Scientist: What is the target?

Colleague: Odorant-binding protein 33 from Bradysia, possibly just one domain of it. The site is a mostly helical, largely hydrophobic surface with a few charged residues and short loops.

Scientist: The target sequence is MIFVFILFGFLTHTISTLKSDTFPPMNKVRKHYDIDRIAKVCYEKSGVDKSELHKFEVTEDLQHIPNSHAIKVYLRCFAELSEAVAPDSNKVLLPKFMKYFDDLTPAEQLIYLNMGKGCLGRVSKITDLLEYSYKIAVCGKRNDNEHFHIFY

The starting minibinder, 91 residues long, is SRRRRRRRRILIEIILVAAEIIAVRILQAQYREAGEDFIDDYREEADDDDREEIEATVDMFREKMERRLEEMDDVIDTLEDVLESLLRQLS

Co-folded model of the target and the binder:
Amino acid sequence: MIFVFILFGFLTHTISTLKSDTFPPMNKVRKHYDIDRIAKVCYEKSGVDKSELHKFEVTEDLQHIPNSHAIKVYLRCFAELSEAVAPDSNKVLLPKFMKYFDDLTPAEQLIYLNMGKGCLGRVSKITDLLEYSYKIAVCGKRNDNEHFHIFY
Amino acid sequence: SRRRRRRRRILIEIILVAAEIIAVRILQAQYREAGEDFIDDYREEADDDDREEIEATVDMFREKMERRLEEMDDVIDTLEDVLESLLRQLS
């Protein structure tokens, strides 16, 4: 009996919990970003179903990542309001993120660097604002699905 | 015996310190590579119209990265001194 429970626990854990419990460091995220306000604004702007955002965040099926218009509006809105991109442009902004990044441990910094690797190049020719922000998020998710998160 | 328990505790500490040195060196190597990759990506995909701003950002990031790498060197140096001290306690 106990062996069966241990085996099921292990299999269930490896299948259902491929997301990190400790990243991102939420206390540091909330110190630098008003994520609840940004999420509320972007949810209202996009009308996105929260279940679609959850599926985007947690899906292990990298061939069928959600791609609705509403998701793309949400992600672009969040990128602009978090000051990751300039309004109405695909100009990446780093000053705000760098303040947050500097507060991180080297191990946490490394996670972000690996997640973002090659993503700017992948989107460099995209001019559509929604596609630009969406494809960066998809790139980060594909590079490190375990640590990829969406605030909603 | 008390002597044997003390010696075993010192041996455990040596193993933990050595493992930590290895872990920090691995982290340092990975951090350096990932930081240089970011710099390359950011610089390559920059708009020529923003070149001065892009290079200033790269310079700031590189300076911060090198400072973190030096801090890891200092941590390693400290851990190596601790390791030497533990090894002498064992002899």

Colleague: All structures and changes in binding here are predictions, not measurements.

Scientist: What if the binder has phenylalanine in place of Tyr31, serine for Asp37, tyrosine for Phe38 and glutamate for Asp50?

Colleague: Predicted affinity decreases sharply, and no reliable pose emerges. The replacements remove a hydrogen bond to target Gln109 and a salt bridge to target Lys117, but their effects can't be separated.

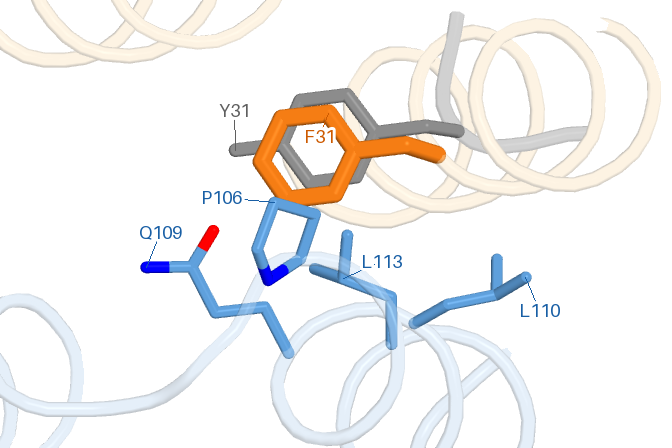
Phenylalanine in place of Tyr31, overlaid on the earlier pose near Pro106, Gln109, Leu110 and Leu113, with the old side chain gray, the new orange and target residues blue. These views use one predicted model apiece and draw its polar contacts as dashes; only those that persist from model to model count as bonds in the text.

Scientist: Phenylalanine in place of Tyr42?

Colleague: The prediction is essentially level. Either ring rests on target Leu94, so the hydroxyl seems dispensable. The starting design remains the running best.

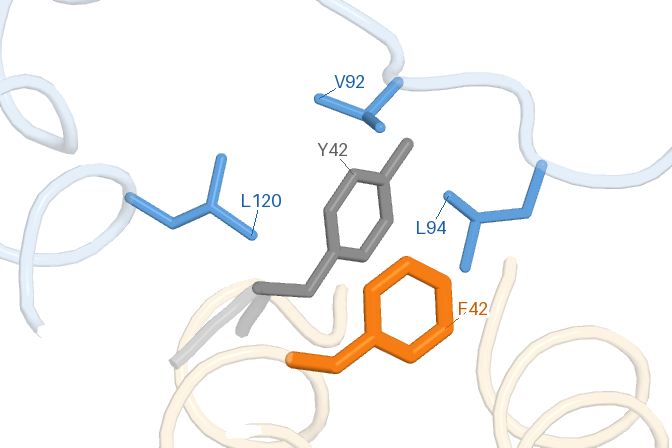
Phenylalanine replacing Tyr42, with target Val92, Leu94 and Leu120.

Scientist: Serine in place of Tyr31, leucine for Phe38, aspartate for Glu45 and tryptophan for Phe61?

Colleague: That comes out far behind in the prediction, without a dependable pose. All four original residues lean on the target, Phe61 against Met98, Phe101 and Leu113, so several contacts may suffer at once.

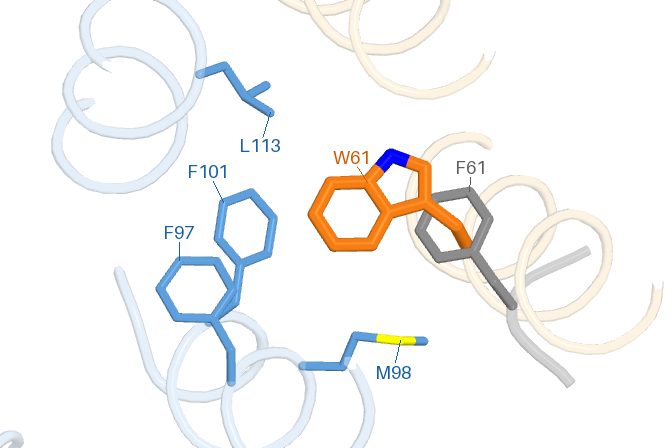
Tryptophan replacing Phe61, with target Met98, Phe101 and Leu113.

Scientist: Histidine in place of Glu45?

Colleague: Predicted affinity increases, making this the running best. Histidine keeps contact with target Leu120 and Gly121 and adds Ser124. A mostly neutral ring probably suits this uncharged patch better than a carboxylate. Nearby, the binder's Asp41 trades a hydrogen bond to the target backbone at Gly118 for bonds at Cys119 and Leu120.

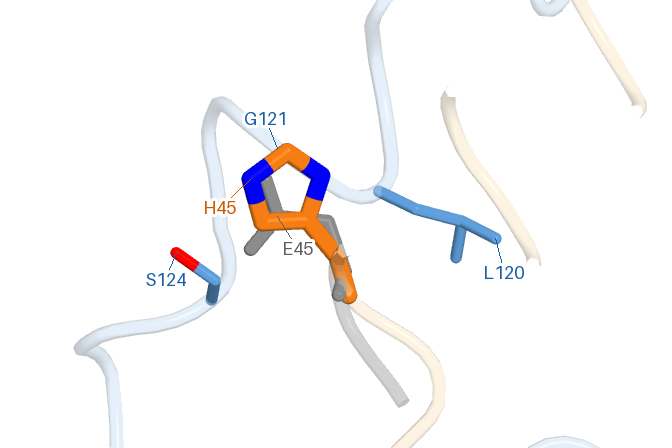
Histidine replacing Glu45, with target Leu120, Gly121 and Ser124.

Scientist: Phenylalanine in place of Tyr31, serine for Asp37, isoleucine for Phe38 and glutamate for Asp41?

Colleague: It falls far behind in the prediction. Glu41 still bonds to the target backbone and Ile38 still meets target Leu113. However, position 31 loses target Pro106 and its bond to Gln109, and the Lys117 salt bridge disappears. Any of those losses could contribute.

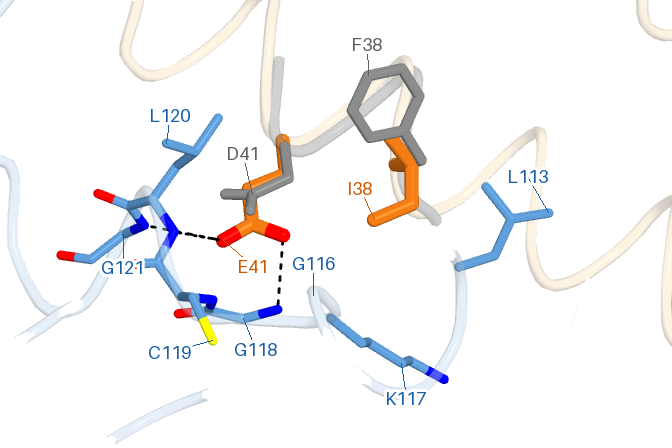
Glutamate replacing Asp41 and isoleucine replacing Phe38, with target Leu113 and Gly116 through Gly121.

Scientist: Methionine in place of Ala23?

Colleague: Predicted affinity holds steady. Neither residue makes lasting contact with the target.

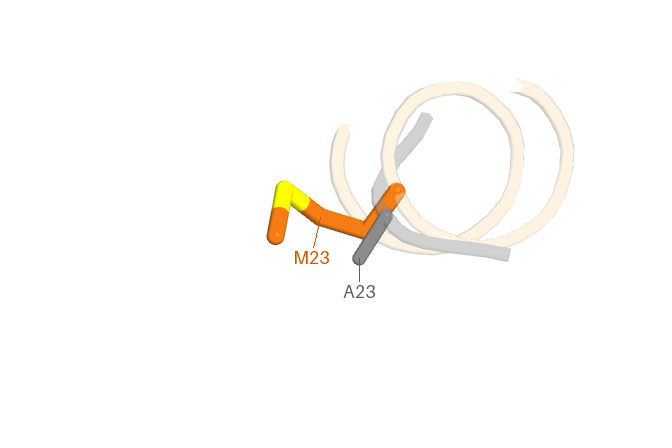
Methionine replacing Ala23, with no target residue close enough to draw.

Scientist: Leucine in place of Tyr31, serine for Asp47, isoleucine for Lys64 and lysine for Arg68?

Colleague: This comes out ahead in the prediction, and all four carry forward in the running best. Leu31 gives up the hydrogen bond to target Gln109 but adds packing on Leu110. Ile64 exchanges a salt bridge with target Asp102 for contact with Phe101. Lys68 retains a bond to the target's Leu104 backbone, while Ser47 only grazes the surface. Better hydrophobic fit plausibly outweighs the lost polar bonds, though no replacement can take sole credit.

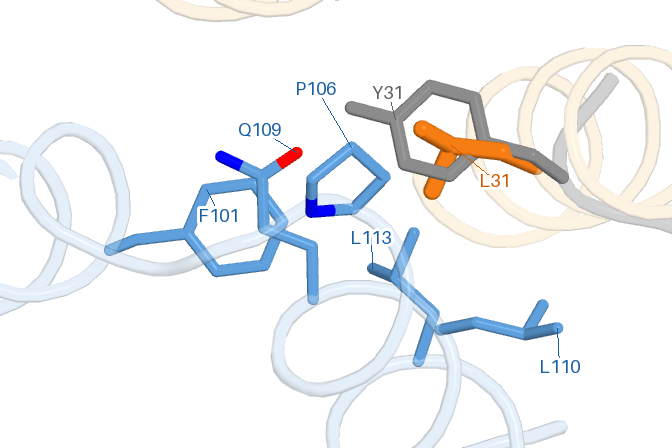
Leucine replacing Tyr31, with target Pro106, Gln109, Leu110 and Leu113.

Scientist: Phenylalanine in place of both Leu31 and Tyr42, methionine for Ile64 and leucine for Met72?

Colleague: Predicted affinity decreases. Phe31 shifts from target Pro106 and Leu110 toward Leu113, and Met64 loses target Met98. The binder's Met65 also leaves target Phe101 and Leu113. Positions 42 and 72 keep their partners, so the cost may lie in that rearranged packing.

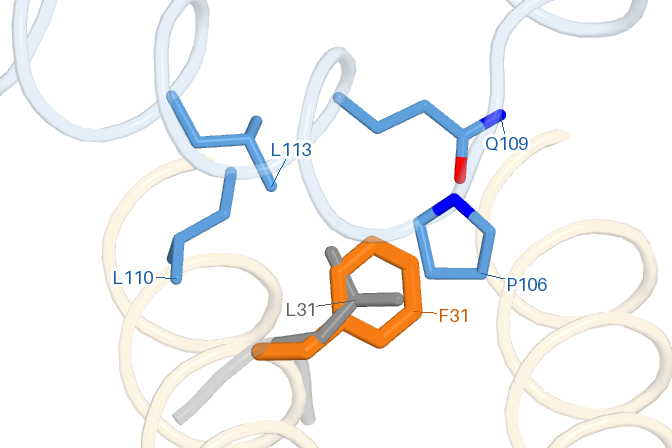
Phenylalanine replacing Leu31, with target Pro106, Gln109, Leu110 and Leu113.

Scientist: Phenylalanine in place of Leu31, alanine for both Phe38 and Lys68, and tryptophan for Tyr42?

Colleague: The variant comes out behind in the prediction. Trp42 additionally reaches target Val92, but Phe31 misses Pro106, Ala38 abandons most packing on Leu94 and Leu113, and Ala68 cannot bond to the Leu104 backbone. The added contact apparently fails to compensate.

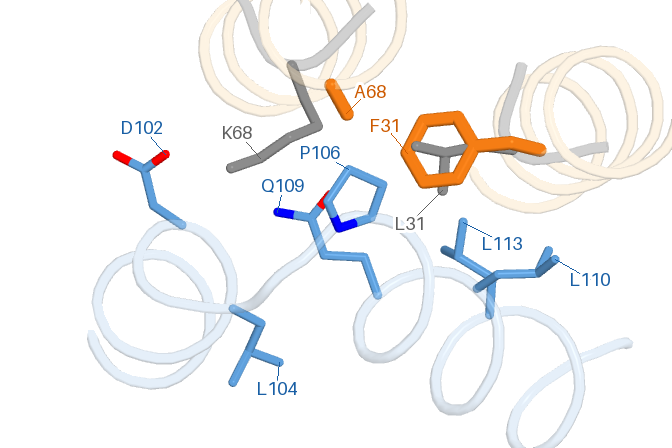
Phenylalanine replacing Leu31 and alanine replacing Lys68, with target Leu104, Pro106, Gln109 and Leu113.

Scientist: Isoleucine in place of Leu31, glutamine for Phe38, glycine for Asp41 and arginine for Glu53?

Colleague: There is a large decrease in predicted affinity. Arg53 puts a positive charge beside target Lys91, where glutamate forms a salt bridge. Gln38 gains backbone bonds but loses target Leu94, and Ile31 loses Gln109. Gly41 has no stable contact and may loosen its helix. Repulsion and poorer packing are plausible causes.

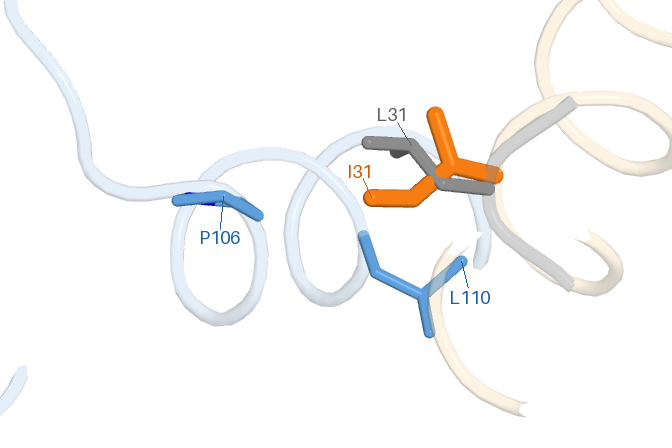
Isoleucine replacing Leu31, with the old binder overlaid on the new pose beside target Pro106 and Leu110.

Scientist: Phenylalanine in place of Leu31, lysine for Tyr42, glutamate for Met60 and valine for Ile64?

Colleague: Predicted affinity decreases steeply. Phe31 retains only target Gln109. Lys42 bonds to the target's Val92 backbone but loses Leu120, and Glu60 hardly reaches Met98. Val64 keeps the same partners. Thinner hydrophobic coverage may be responsible.

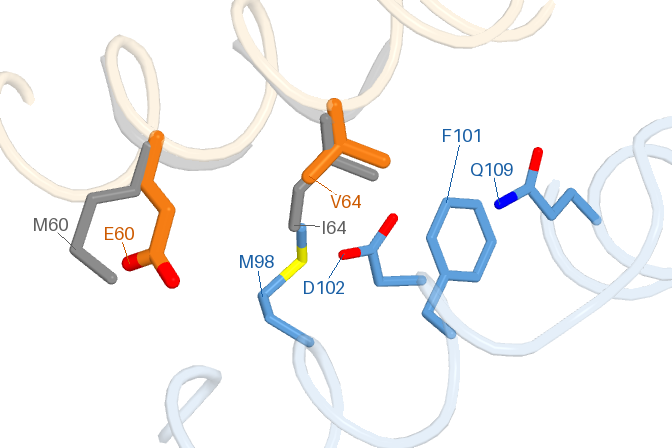
Valine replacing Ile64 and glutamate replacing Met60, with target Met98, Phe101 and Asp102.

Scientist: Valine in place of Glu20?

Colleague: The prediction hardly moves, which fits a position with no consistent target contact either way.

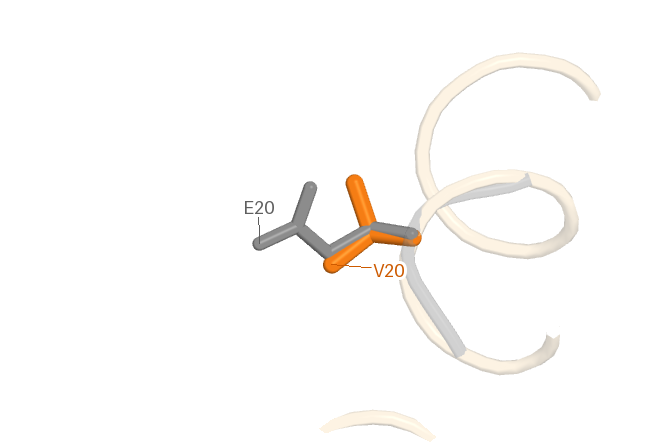
Valine replacing Glu20, with no target residue within drawing range.

Scientist: Lysine in place of Ile26, glutamate for Met60, methionine for Ile64 and aspartate for Arg67?

Colleague: It roughly ties the running best in the prediction. Position 26 is off the interface, Glu60 and Met64 both pack on target Met98, and Asp67 forfeits the salt bridge to target Asp102. That bridge seems optional, and Glu60 and Met64 look less likely to explain the earlier decreases.

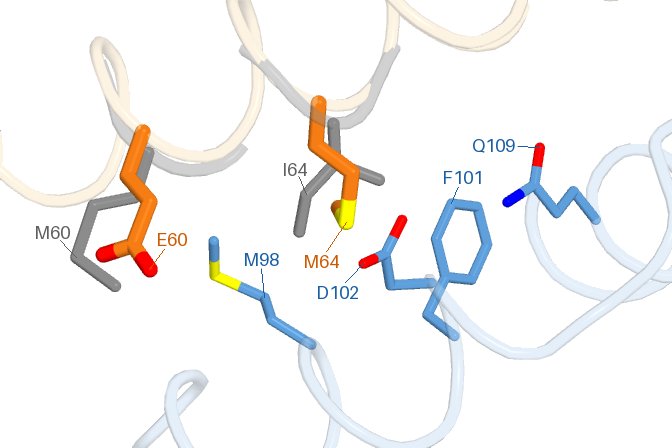
Methionine replacing Ile64 and glutamate replacing Met60, with target Met98, Phe101 and Asp102.

Scientist: Alanine in place of Asp41, valine for Thr57, and leucine for both Arg67 and Met72?

Colleague: Predicted affinity is about unchanged. Val57 and Leu72 preserve contact with target Leu94 and Pro106, respectively, but Asp41's backbone bonds and Arg67's salt bridge vanish. The binder's His45 gains a bond to target Tyr132, which may compensate, or the lost bonds may contribute little overall.

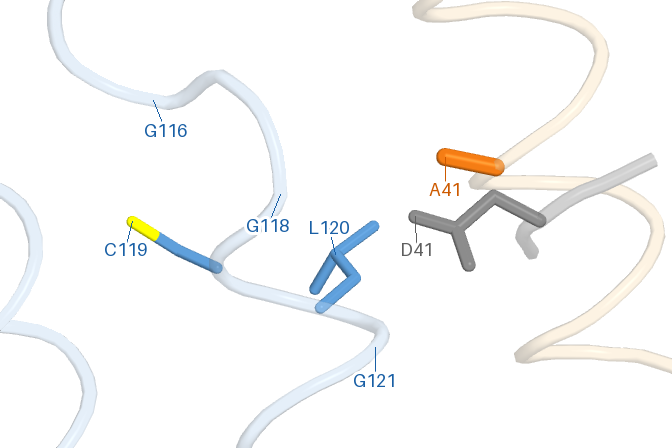
Alanine replacing Asp41, with target Gly118, Cys119, Leu120 and Gly121.

Scientist: Glutamate in place of Gln30, alanine for Ser47, valine for Ile54 and leucine for Met72?

Colleague: Neither design clearly leads in the prediction. Glu30 still lies against target Leu110 and Leu72 against Pro106, while positions 47 and 54 have little or no contact.

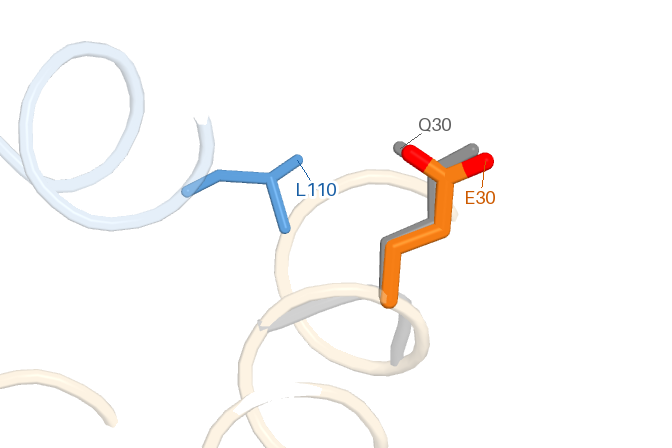
Glutamate replacing Gln30, with target Leu110.

Scientist: Alanine in place of Val24?

Colleague: Predicted affinity stays much the same. Neither side chain engages the target, and the running best stands.

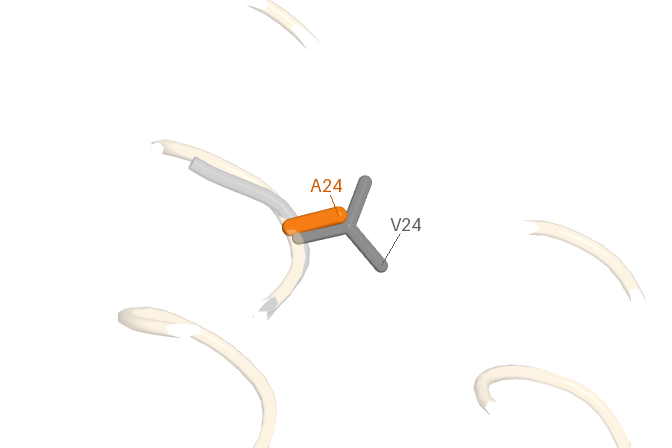
Alanine replacing Val24, with no target residue near enough to show.

Scientist: Tyrosine in place of Leu31, glutamate for both Ser47 and Arg67, and histidine for Ile64?

Colleague: That comes out behind in the prediction. Tyr31 and His64 both hydrogen-bond to target Gln109, and His64 to Asp102 as well. Yet position 31 leaves target Pro106 and Leu110, the binder's Met65 loses its packing, and Lys68 loses its backbone bond. Glu47 is peripheral, and Glu67 makes no salt bridge. The new polar bonds seem not to repay these losses.

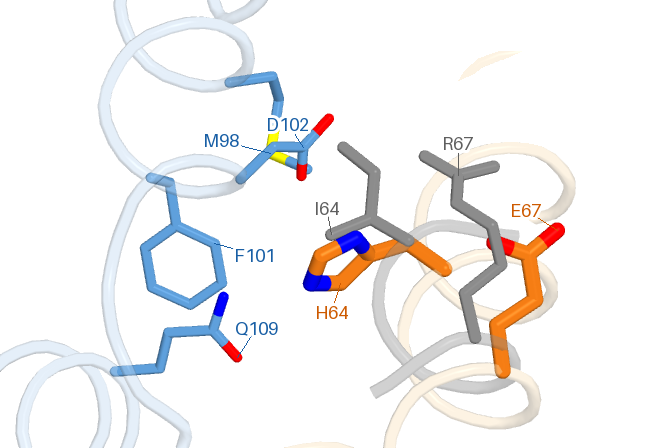
Histidine replacing Ile64 and glutamate replacing Arg67, with target Met98, Phe101, Asp102 and Gln109.

Scientist: Which design is best overall?

Colleague: The one carrying Leu31, His45, Ser47, Ile64 and Lys68. It comes out far ahead of the start in the prediction, with a confidently modelled interface.

Its sequence is SRRRRRRRRILIEIILVAAEIIAVRILQAQLREAGEDFIDDYREHASDDDREEIEATVDMFREIMERKLEEMDDVIDTLEDVLESLLRQLS

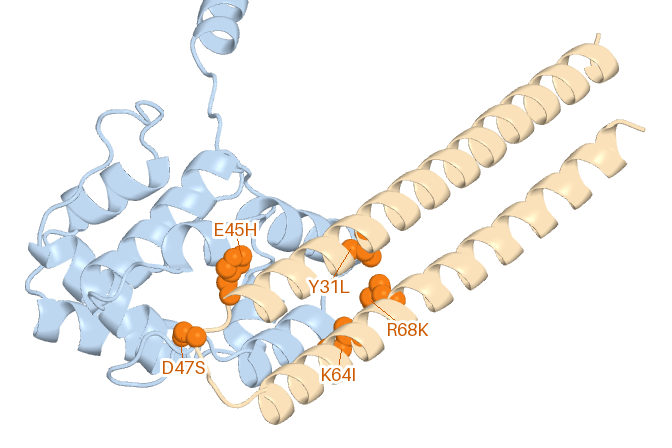
The final complex, with the target pale blue, the binder pale orange and side chains differing from the start as orange spheres.

Scientist: So what does this target want from a binder?

Colleague: The predictions favor hydrophobic coverage from two helices. On the first, that means leucine at 31 against target Pro106 and Leu110, phenylalanine at 38 over Leu94 and Leu113, and an aromatic ring at 42. Histidine at 45, beside target Leu120 and Ser124, is the only gain traced to a single replacement.

On the second helix, they favor Phe61, Met65 and isoleucine or methionine at 64 around target Met98 and Phe101, with Lys68 reaching the Leu104 backbone. Acidic residues at binder positions 37 and 53 complement target Lys117 and Lys91, whereas Asp41 and Arg67 appear replaceable.

They disfavor returning to an aromatic ring at 31, replacing Phe38, and putting positive charge at 42 or 53, although each warning rests on variants with several replacements.